# Side-chain changes in an antibody Fv against a Pelotomaculum thioredoxin-like protein

The target was the thioredoxin-like fold domain-containing protein from Pelotomaculum: MDIKVMGAGCAKCNKLEQMVMEVLADLNERVNVSHVRDFKEIASYGILRTPALIINGQVKLTGMVPPKEKLKEIITSEMTKRG

The starting Fv, with heavy (HC) and light (LC) chains each numbered sequentially: VH: QVQLPESGPRLVKPSETLSLTCSVSGESISSEYSLWTWIRQHPGKGLEWIGNILGTGLTAYSPSLKTRLTISIDTSKNQFYLRLNSATAADTAVYYCAREASDTPEGPLDDLPIRVWGQGTTVTVSS VL: DIVMTQSPLSLPVTPGEPASISCRSSQSLLDDDILVDRDWYLQKPGQSPQLLIYLDSNRESGVPDRFSGSGSGTYFTLKISRVEAEDVGVYYCMQAFGETQTFGQGTKVEIK

In silico complex, binder last:
Amino acid sequence: MDIKVMGAGCAKCNKLEQMVMEVLADLNERVNVSHVRDFKEIASYGILRTPALIINGQVKLTGMVPPKEKLKEIITSEMTKRG
Amino acid sequence: QVQLPESGPRLVKPSETLSLTCSVSGESISSEYSLWTWIRQHPGKGLEWIGNILGTGLTAYSPSLKTRLTISIDTSKNQFYLRLNSATAADTAVYYCAREASDTPEGPLDDLPIRVWGQGTTVTVSS
Amino acid sequence: DIVMTQSPLSLPVTPGEPASISCRSSQSLLDDDILVDRDWYLQKPGQSPQLLIYLDSNRESGVPDRFSGSGSGTYFTLKISRVEAEDVGVYYCMQAFGETQTFGQGTKVEIK
């Protein structure tokens, strides 16, 4: 499982990354998390608004920091997927 | 500094294509700090977001208009365009082009409020 | 689709008094304090809209400090601490959700 948080490091982007790390700690999971800031790379995923959450190369959220429980649902759902 | 005059036919017949041009001055349309946006306002009513485009050509469209809508860009002319197929009387509105822009150089796609609006052009769809 | 419900739709005010306009999103995803793009725009009579507040509470450059914004859960609020005659017009909230954007219906502010 590979998680990317996309955005140039604004308050929303840092909050999303922090919440991802909190959810992973709650789930007792070791997952690769990276923070992508490069505009060209962000746009290549079809993203117009940041922050964005990418899991295993797929865009899950754009333009928001969701509630923690919603983020946990998204991450948990991707852990159980075969794709 | 940035100006966004809209242009195109003001009268469109039903079933024909509504086509508008936004001519951008004061900034390159390829700017990574900007989304180029169409918004409309129906007579006596509020604002409706139509869609936007990045300088790369990447678009987002209103779900209600998506099947009839094309937004495109010509970076060599510093212009972007609206095409709305199969026009009906419900498409009668004032059409604005606009610039959604970040105020931070470190986050060009973060916090993209609509900072600059064109003056608007009225399009009437009528027989 | 997300529906943005503005309240009130008409707001007659006396100059010098405070005013408050609220906007509520229909999307339950926003039940907690979250960070999304939530903006306020003013359309003065005969003019194009102009940005007042972005990301709930940030004033755009040149906007007087009598305008303030806040957000909580599914709703966000614009306040004018002391209304002036130049503040008349139609106020619109806007929220971005994913890549789409939705405006409220508008609140017409008039001097009574």

All structures and binding effects here are model predictions, and experiments might show otherwise.

## HC D110T and LC E99Q

Following HC D110T and LC E99Q, the complex showed improved predicted binding, and this candidate became the working design. In CDR-H3, threonine kept the aspartate's contact with target C10 and its hydrogen bond to T50. In CDR-L3, glutamine bonded to the target's G46 backbone, where glutamate had engaged L48, R49 and T62. Both changes removed a negative charge, perhaps making burial easier, but neither could be credited alone.

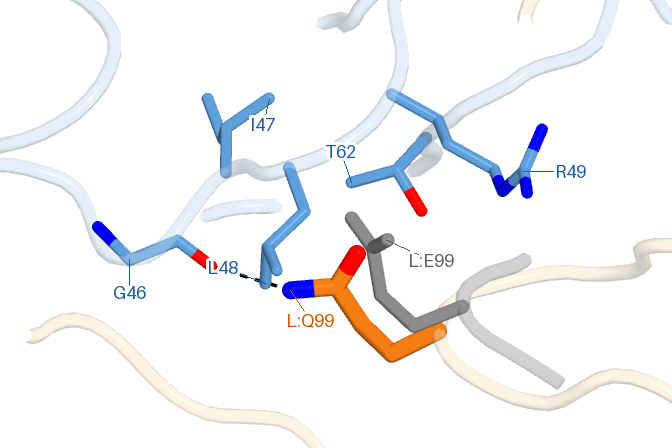
LC E99Q, with the old side chain gray, the new one orange, and target G46, L48, R49 and T62 blue. Dashes in these pictures mark polar contacts in a single prediction; the description keeps to bonds found in a majority of the models.

## HC E32Q, HC E100D and LC Q101M

Together, HC E32Q, HC E100D and LC Q101M left predicted affinity about the same and were not kept. HC Q32 still lay against target F39, and the shorter HC D100 still formed a salt bridge with target R49. LC M101 rested on that arginine without the glutamine's hydrogen bond, suggesting that the bond was dispensable in this combination.

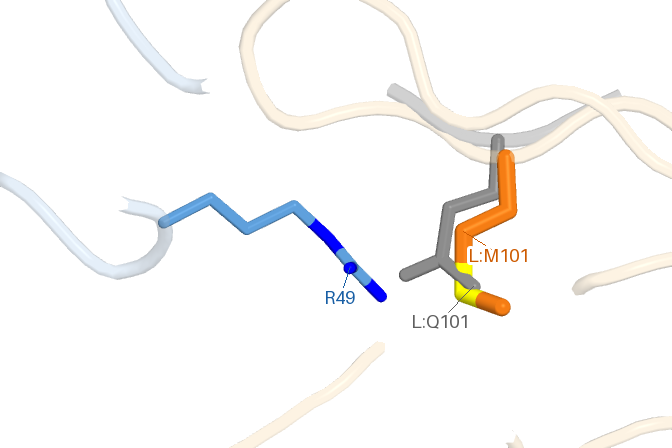
LC Q101M beside target R49.

## HC L54M and LC G98L

Given HC L54M and LC G98L, modelled binding dropped, and the working design stood. The CDR-H2 methionine held target L48 but lost F39. In CDR-L3, the glycine's backbone hydrogen bond to target T62 disappeared, and leucine only grazed that strand. Either loss could have been responsible.

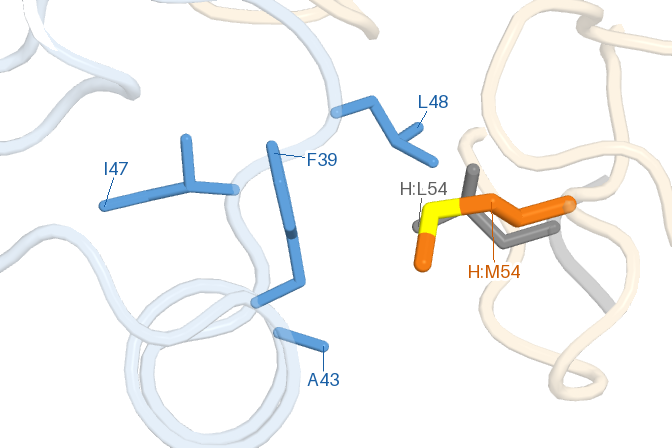
HC L54M with target F39, A43, I47 and L48.

## LC D37Y

The LC D37Y candidate came out roughly level in predicted affinity and was set aside. This CDR-L1 aspartate had formed salt bridges with target K12 and R49. Tyrosine instead lay against both residues and target G63, and bonded to the T50 backbone, apparently making up for the lost charge pairing.

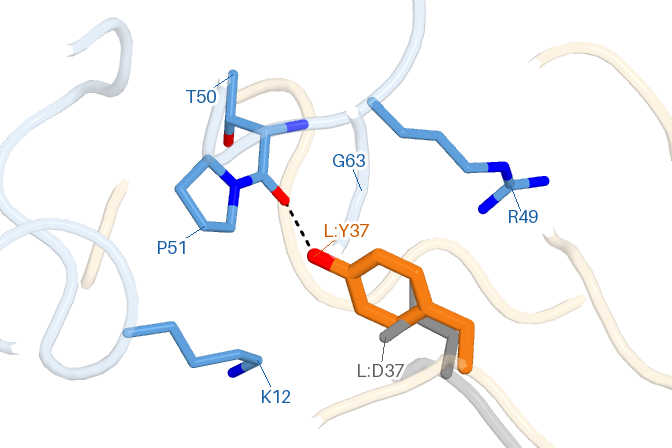
LC D37Y among target K12, R49, T50 and G63.

## HC L35Y, HC L109F and LC D31F

With HC L35Y, HC L109F and LC D31F, computed binding deteriorated sharply, and all were discarded. Each ring found something new on the target: HC Y35 the L48 backbone, HC F109 I42 and R49, and LC F31 firmer contact with P67. However, HC 109 lost a hydrogen bond to target T50, and LC L35 lost its backbone pairing with target V65. The added bulk may have disturbed how the loops were seated.

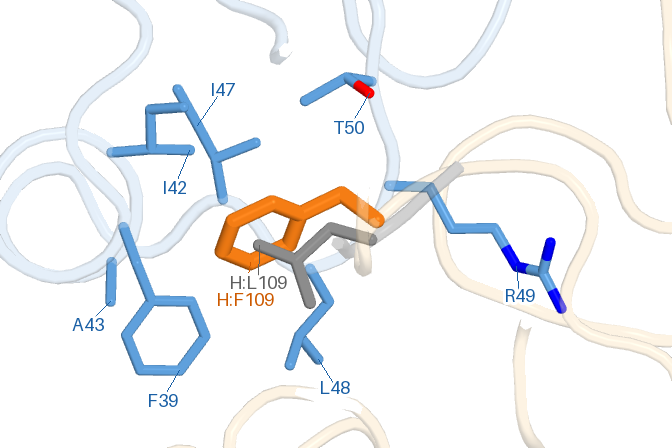
HC L109F with target F39, I42, L48, R49 and T50.

## HC L58V

Following HC L58V, predicted binding improved, and the change joined the working design. The shorter CDR-H2 side chain kept target A43, G46 and L48 while giving up I47. Elsewhere, HC L109 settled against target T50, and LC Q99 against target T62. A more compact hydrophobic residue may have let the neighbouring loops fit more closely.

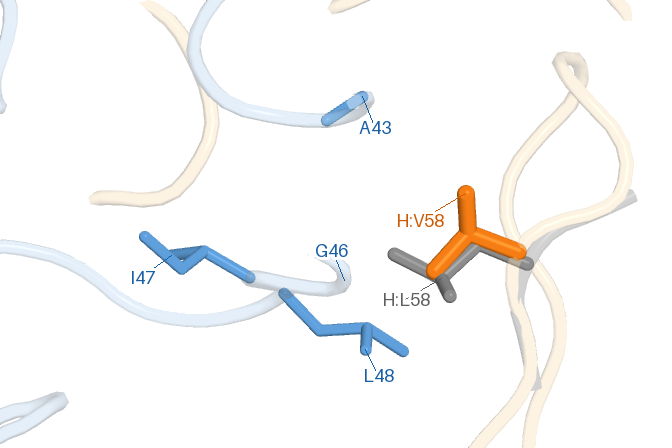
HC L58V beside target A43, G46, I47 and L48.

## HC T56S, LC L55G and LC A96P

Combining HC T56S, LC L55G and LC A96P kept expected affinity essentially unchanged, and none was carried forward. Serine lost the threonine's contact with target F39, glycine gave up a marginal approach to target K12, and proline met target R49 as alanine had. LC D37 also lost its salt bridge to that arginine. The contacts did not explain why these losses cost so little.

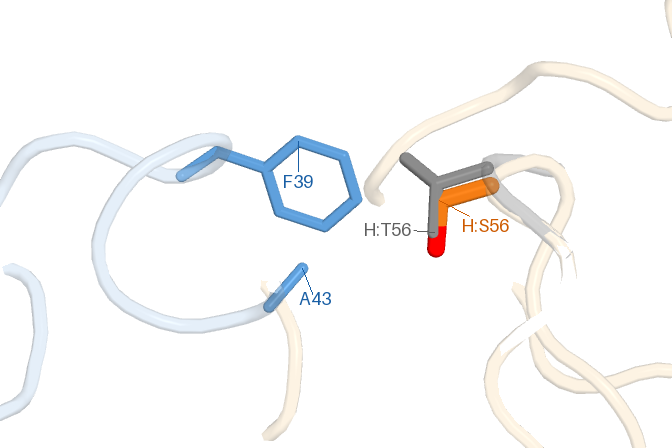
HC T56S near target F39 and A43.

## LC F97I

Given LC F97I, modelled binding stayed about level, so the phenylalanine remained. Its ring had rested on target M64, which isoleucine hardly reached. A new backbone hydrogen bond between LC G98 and target T62, plus contact between LC L35 and target K15, may have compensated.

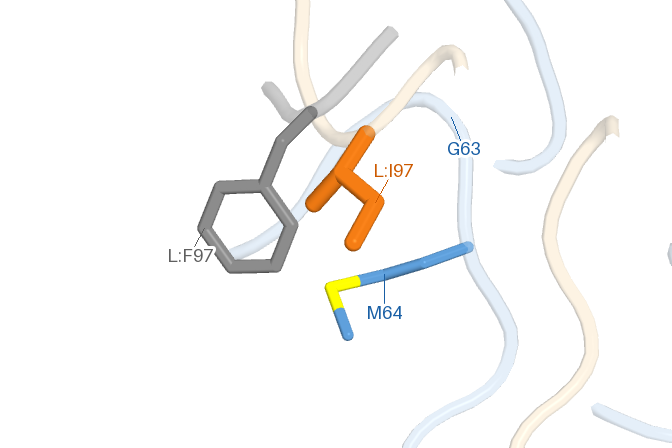
LC F97I beside target G63 and M64.

## HC T59H, LC I34M and LC L35E

The candidate carrying HC T59H, LC I34M and LC L35E gained predicted affinity and became the working design. HC 59 remained at the fringe of target L48. In CDR-L1, methionine reached target M64 and P66, where isoleucine had only brushed V65. Glutamate gave up the leucine's contact with target K12 but formed a salt bridge with K15, keeping the backbone pairing with V65. Longer hydrophobic reach and an acid facing a basic helix were plausible reasons, though neither was isolated.

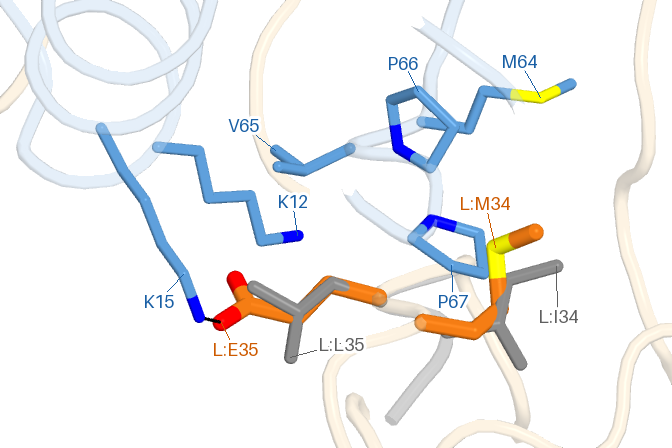
LC L35E and LC I34M with target K12, K15, M64, V65 and P66.

## HC E32V, HC E106T and LC Q101D

With HC E32V, HC E106T and LC Q101D, computed binding fell below that of the working design, which was retained. HC V32 still touched target F39, and LC D101 turned a hydrogen bond to target R49 into a salt bridge. HC T106, however, lost the glutamate's hold on target C10 and the A11 backbone. That loss, or the cost of burying another acid near the arginine, may have outweighed the new pairing.

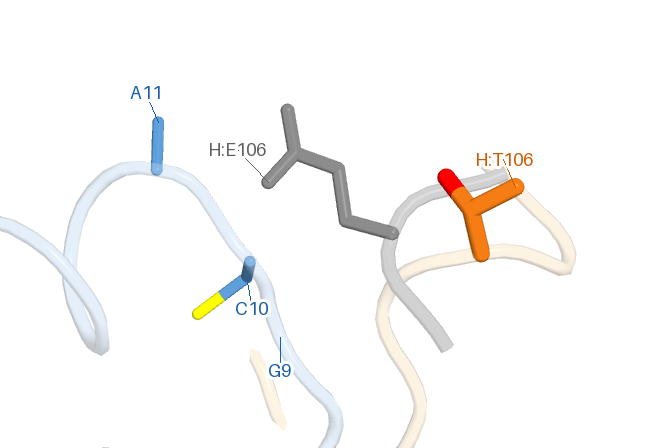
HC E106T near target G9, C10 and A11.

## HC E106D

Following HC E106D, the complex showed much the same predicted binding, and glutamate was kept. The shorter acid stayed against target C10 but no longer bonded to the A11 backbone. That hydrogen bond therefore seemed to contribute little by itself.

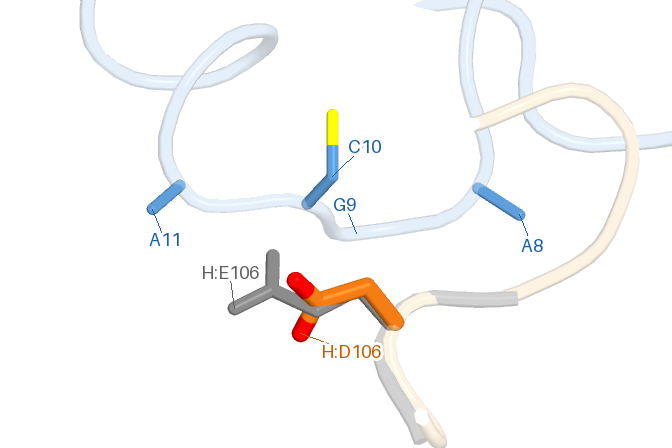
HC E106D alongside target A8, G9, C10 and A11.

## HC L109R and LC F97P

Introducing HC L109R and LC F97P lowered predicted affinity, and both were rejected. Arginine retained target F39 and L48 and bonded to the I47 and L48 backbones, but engaged T50 less fully than leucine had. Proline largely lost target M64. Since isoleucine had lost that contact without penalty, suspicion fell on placing a charge in a hydrophobic patch, although proline could also have strained CDR-L3.

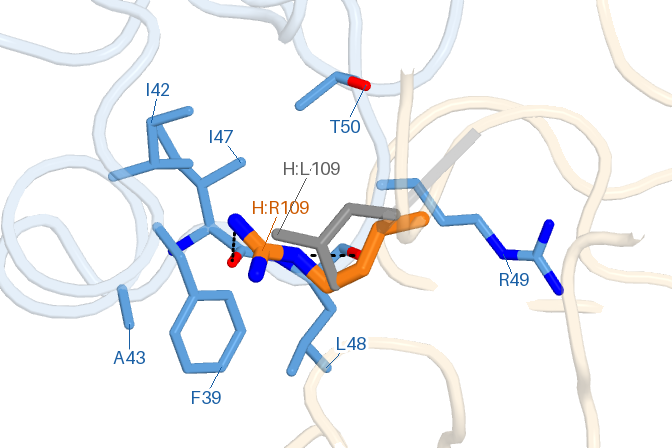
HC L109R among target F39, I47, L48 and T50.

## HC L35Y

Given HC L35Y alone, modelled binding dropped, and leucine stayed. The CDR-H1 tyrosine kept contact with target L48 and added a hydrogen bond to its backbone. Meanwhile, HC D111 lost its salt bridge to target K12, HC L112 left target R49, and LC M34 left target P66. The ring seemed to fit only at the expense of other loops.

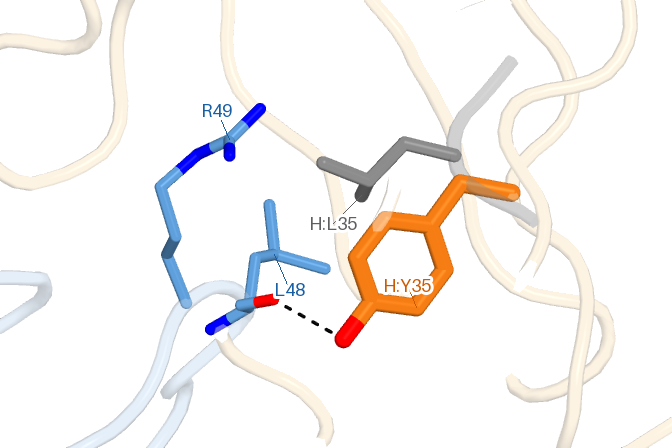
HC L35Y beside target L48 and R49.

## HC L35F

The HC L35F candidate suffered a large loss of predicted affinity and was discarded. Phenylalanine touched target L48 as leucine had, but HC L112 and LC M34 again parted from target R49 and P66. Both aromatics thus appeared too bulky here, with the tyrosine's hydrogen bond perhaps softening its penalty.

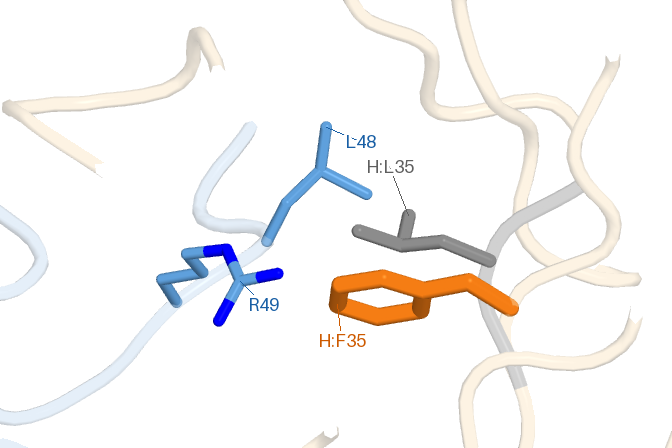
HC L35F with target L48 and R49.

## LC L55I

With LC L55I, computed binding persisted largely unchanged, and the working design stood. Both isomers only skimmed target K12. Together with the earlier glycine candidate, this suggested that little depended on this CDR-L2 side chain.

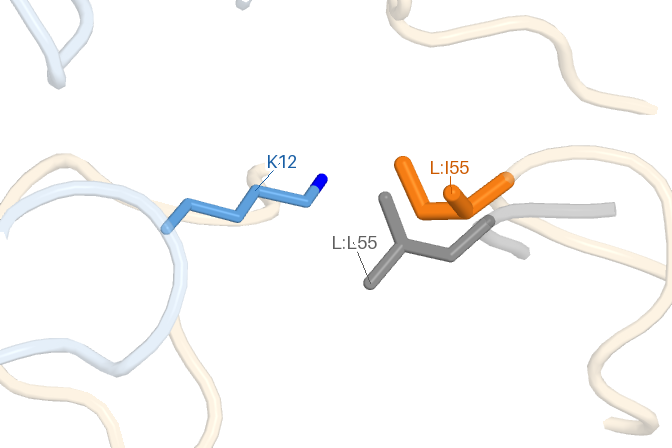
LC L55I near target K12.

## HC E32R and HC L109G

Following HC E32R and HC L109G, predicted binding was impaired, and neither was adopted. Arginine still lay against target F39. Glycine gave up the leucine's close fit with target F39, L48 and T50, along with its backbone hydrogen bonds. Neighbouring HC T110 and HC D111 lost their polar links to target T50 and K12, suggesting that the leucine had anchored this stretch of CDR-H3.

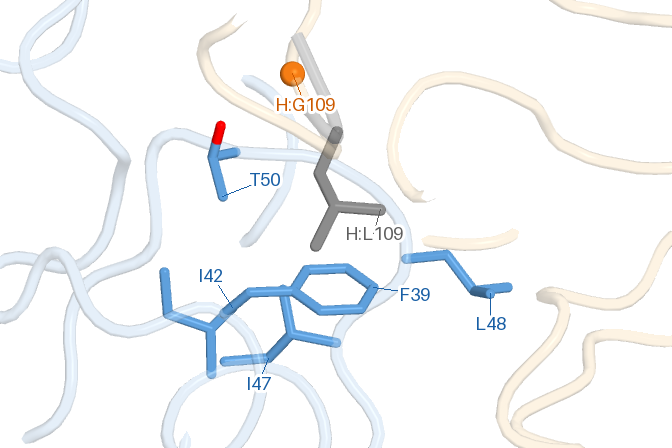
HC L109G with target F39, I42, L48 and T50.

## LC M34I, LC E35L and LC Q99E

Restoring starting residues through LC M34I, LC E35L and LC Q99E lowered expected affinity, so the working design was kept. Isoleucine lost the close contact with target M64 and P66. Leucine returned to target K12, without the K15 salt bridge or V65 backbone pairing. Glutamate regained hydrogen bonds to target L48, R49 and T62 in place of G46. The result supported the newer residues as a group, without separating their contributions.

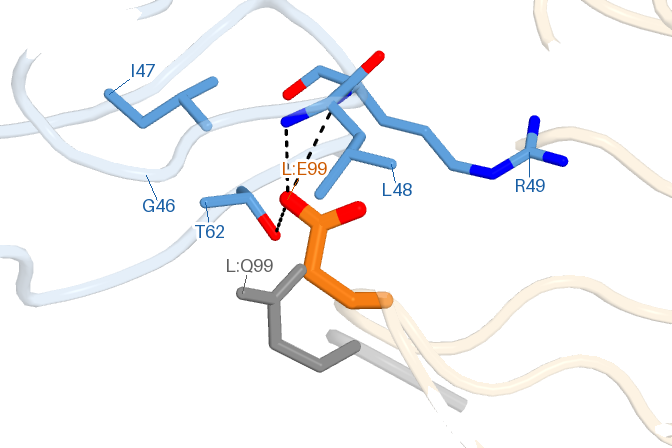
LC Q99E among target G46, L48, R49 and T62.

## HC L58V, T59H and D110T with LC I34M, L35E and E99Q

The best design combined these changes, had a confidently modelled interface, and was predicted to bind far better than the starting Fv.

Its sequence: VH: QVQLPESGPRLVKPSETLSLTCSVSGESISSEYSLWTWIRQHPGKGLEWIGNILGTGVHAYSPSLKTRLTISIDTSKNQFYLRLNSATAADTAVYYCAREASDTPEGPLTDLPIRVWGQGTTVTVSS VL: DIVMTQSPLSLPVTPGEPASISCRSSQSLLDDDMEVDRDWYLQKPGQSPQLLIYLDSNRESGVPDRFSGSGSGTYFTLKISRVEAEDVGVYYCMQAFGQTQTFGQGTKVEIK

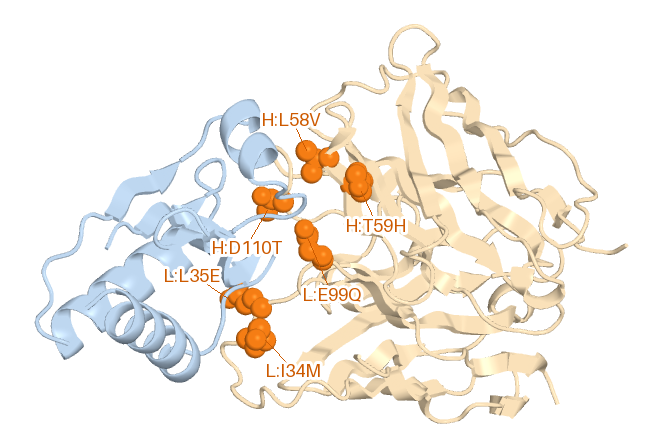
The whole final complex, with the target pale blue, the binder pale orange and the changed side chains as orange spheres.

Around target F39 and L48, the predictions favored aliphatic side chains of moderate size: leucine at HC 35, HC 54 and HC 109, and valine at HC 58. Of these, only HC 35 and HC 58 were tested alone. Backbone pairing from HC 109 to target T50 and from LC 35 to target V65 accompanied this packing.

The favored design met target K12, K15 and R49 with acids at HC 100, HC 111, LC 35 and LC 37, although tyrosine served about equally at LC 37. It also placed LC M34 against target M64 and P66, and used neutral polar residues at HC 110 and LC 99.

The predictions argued most clearly against aromatics at HC 35. Less directly, they disfavored glycine, arginine or phenylalanine at HC 109, and any new local contact that came at the cost of unseating the surrounding loops.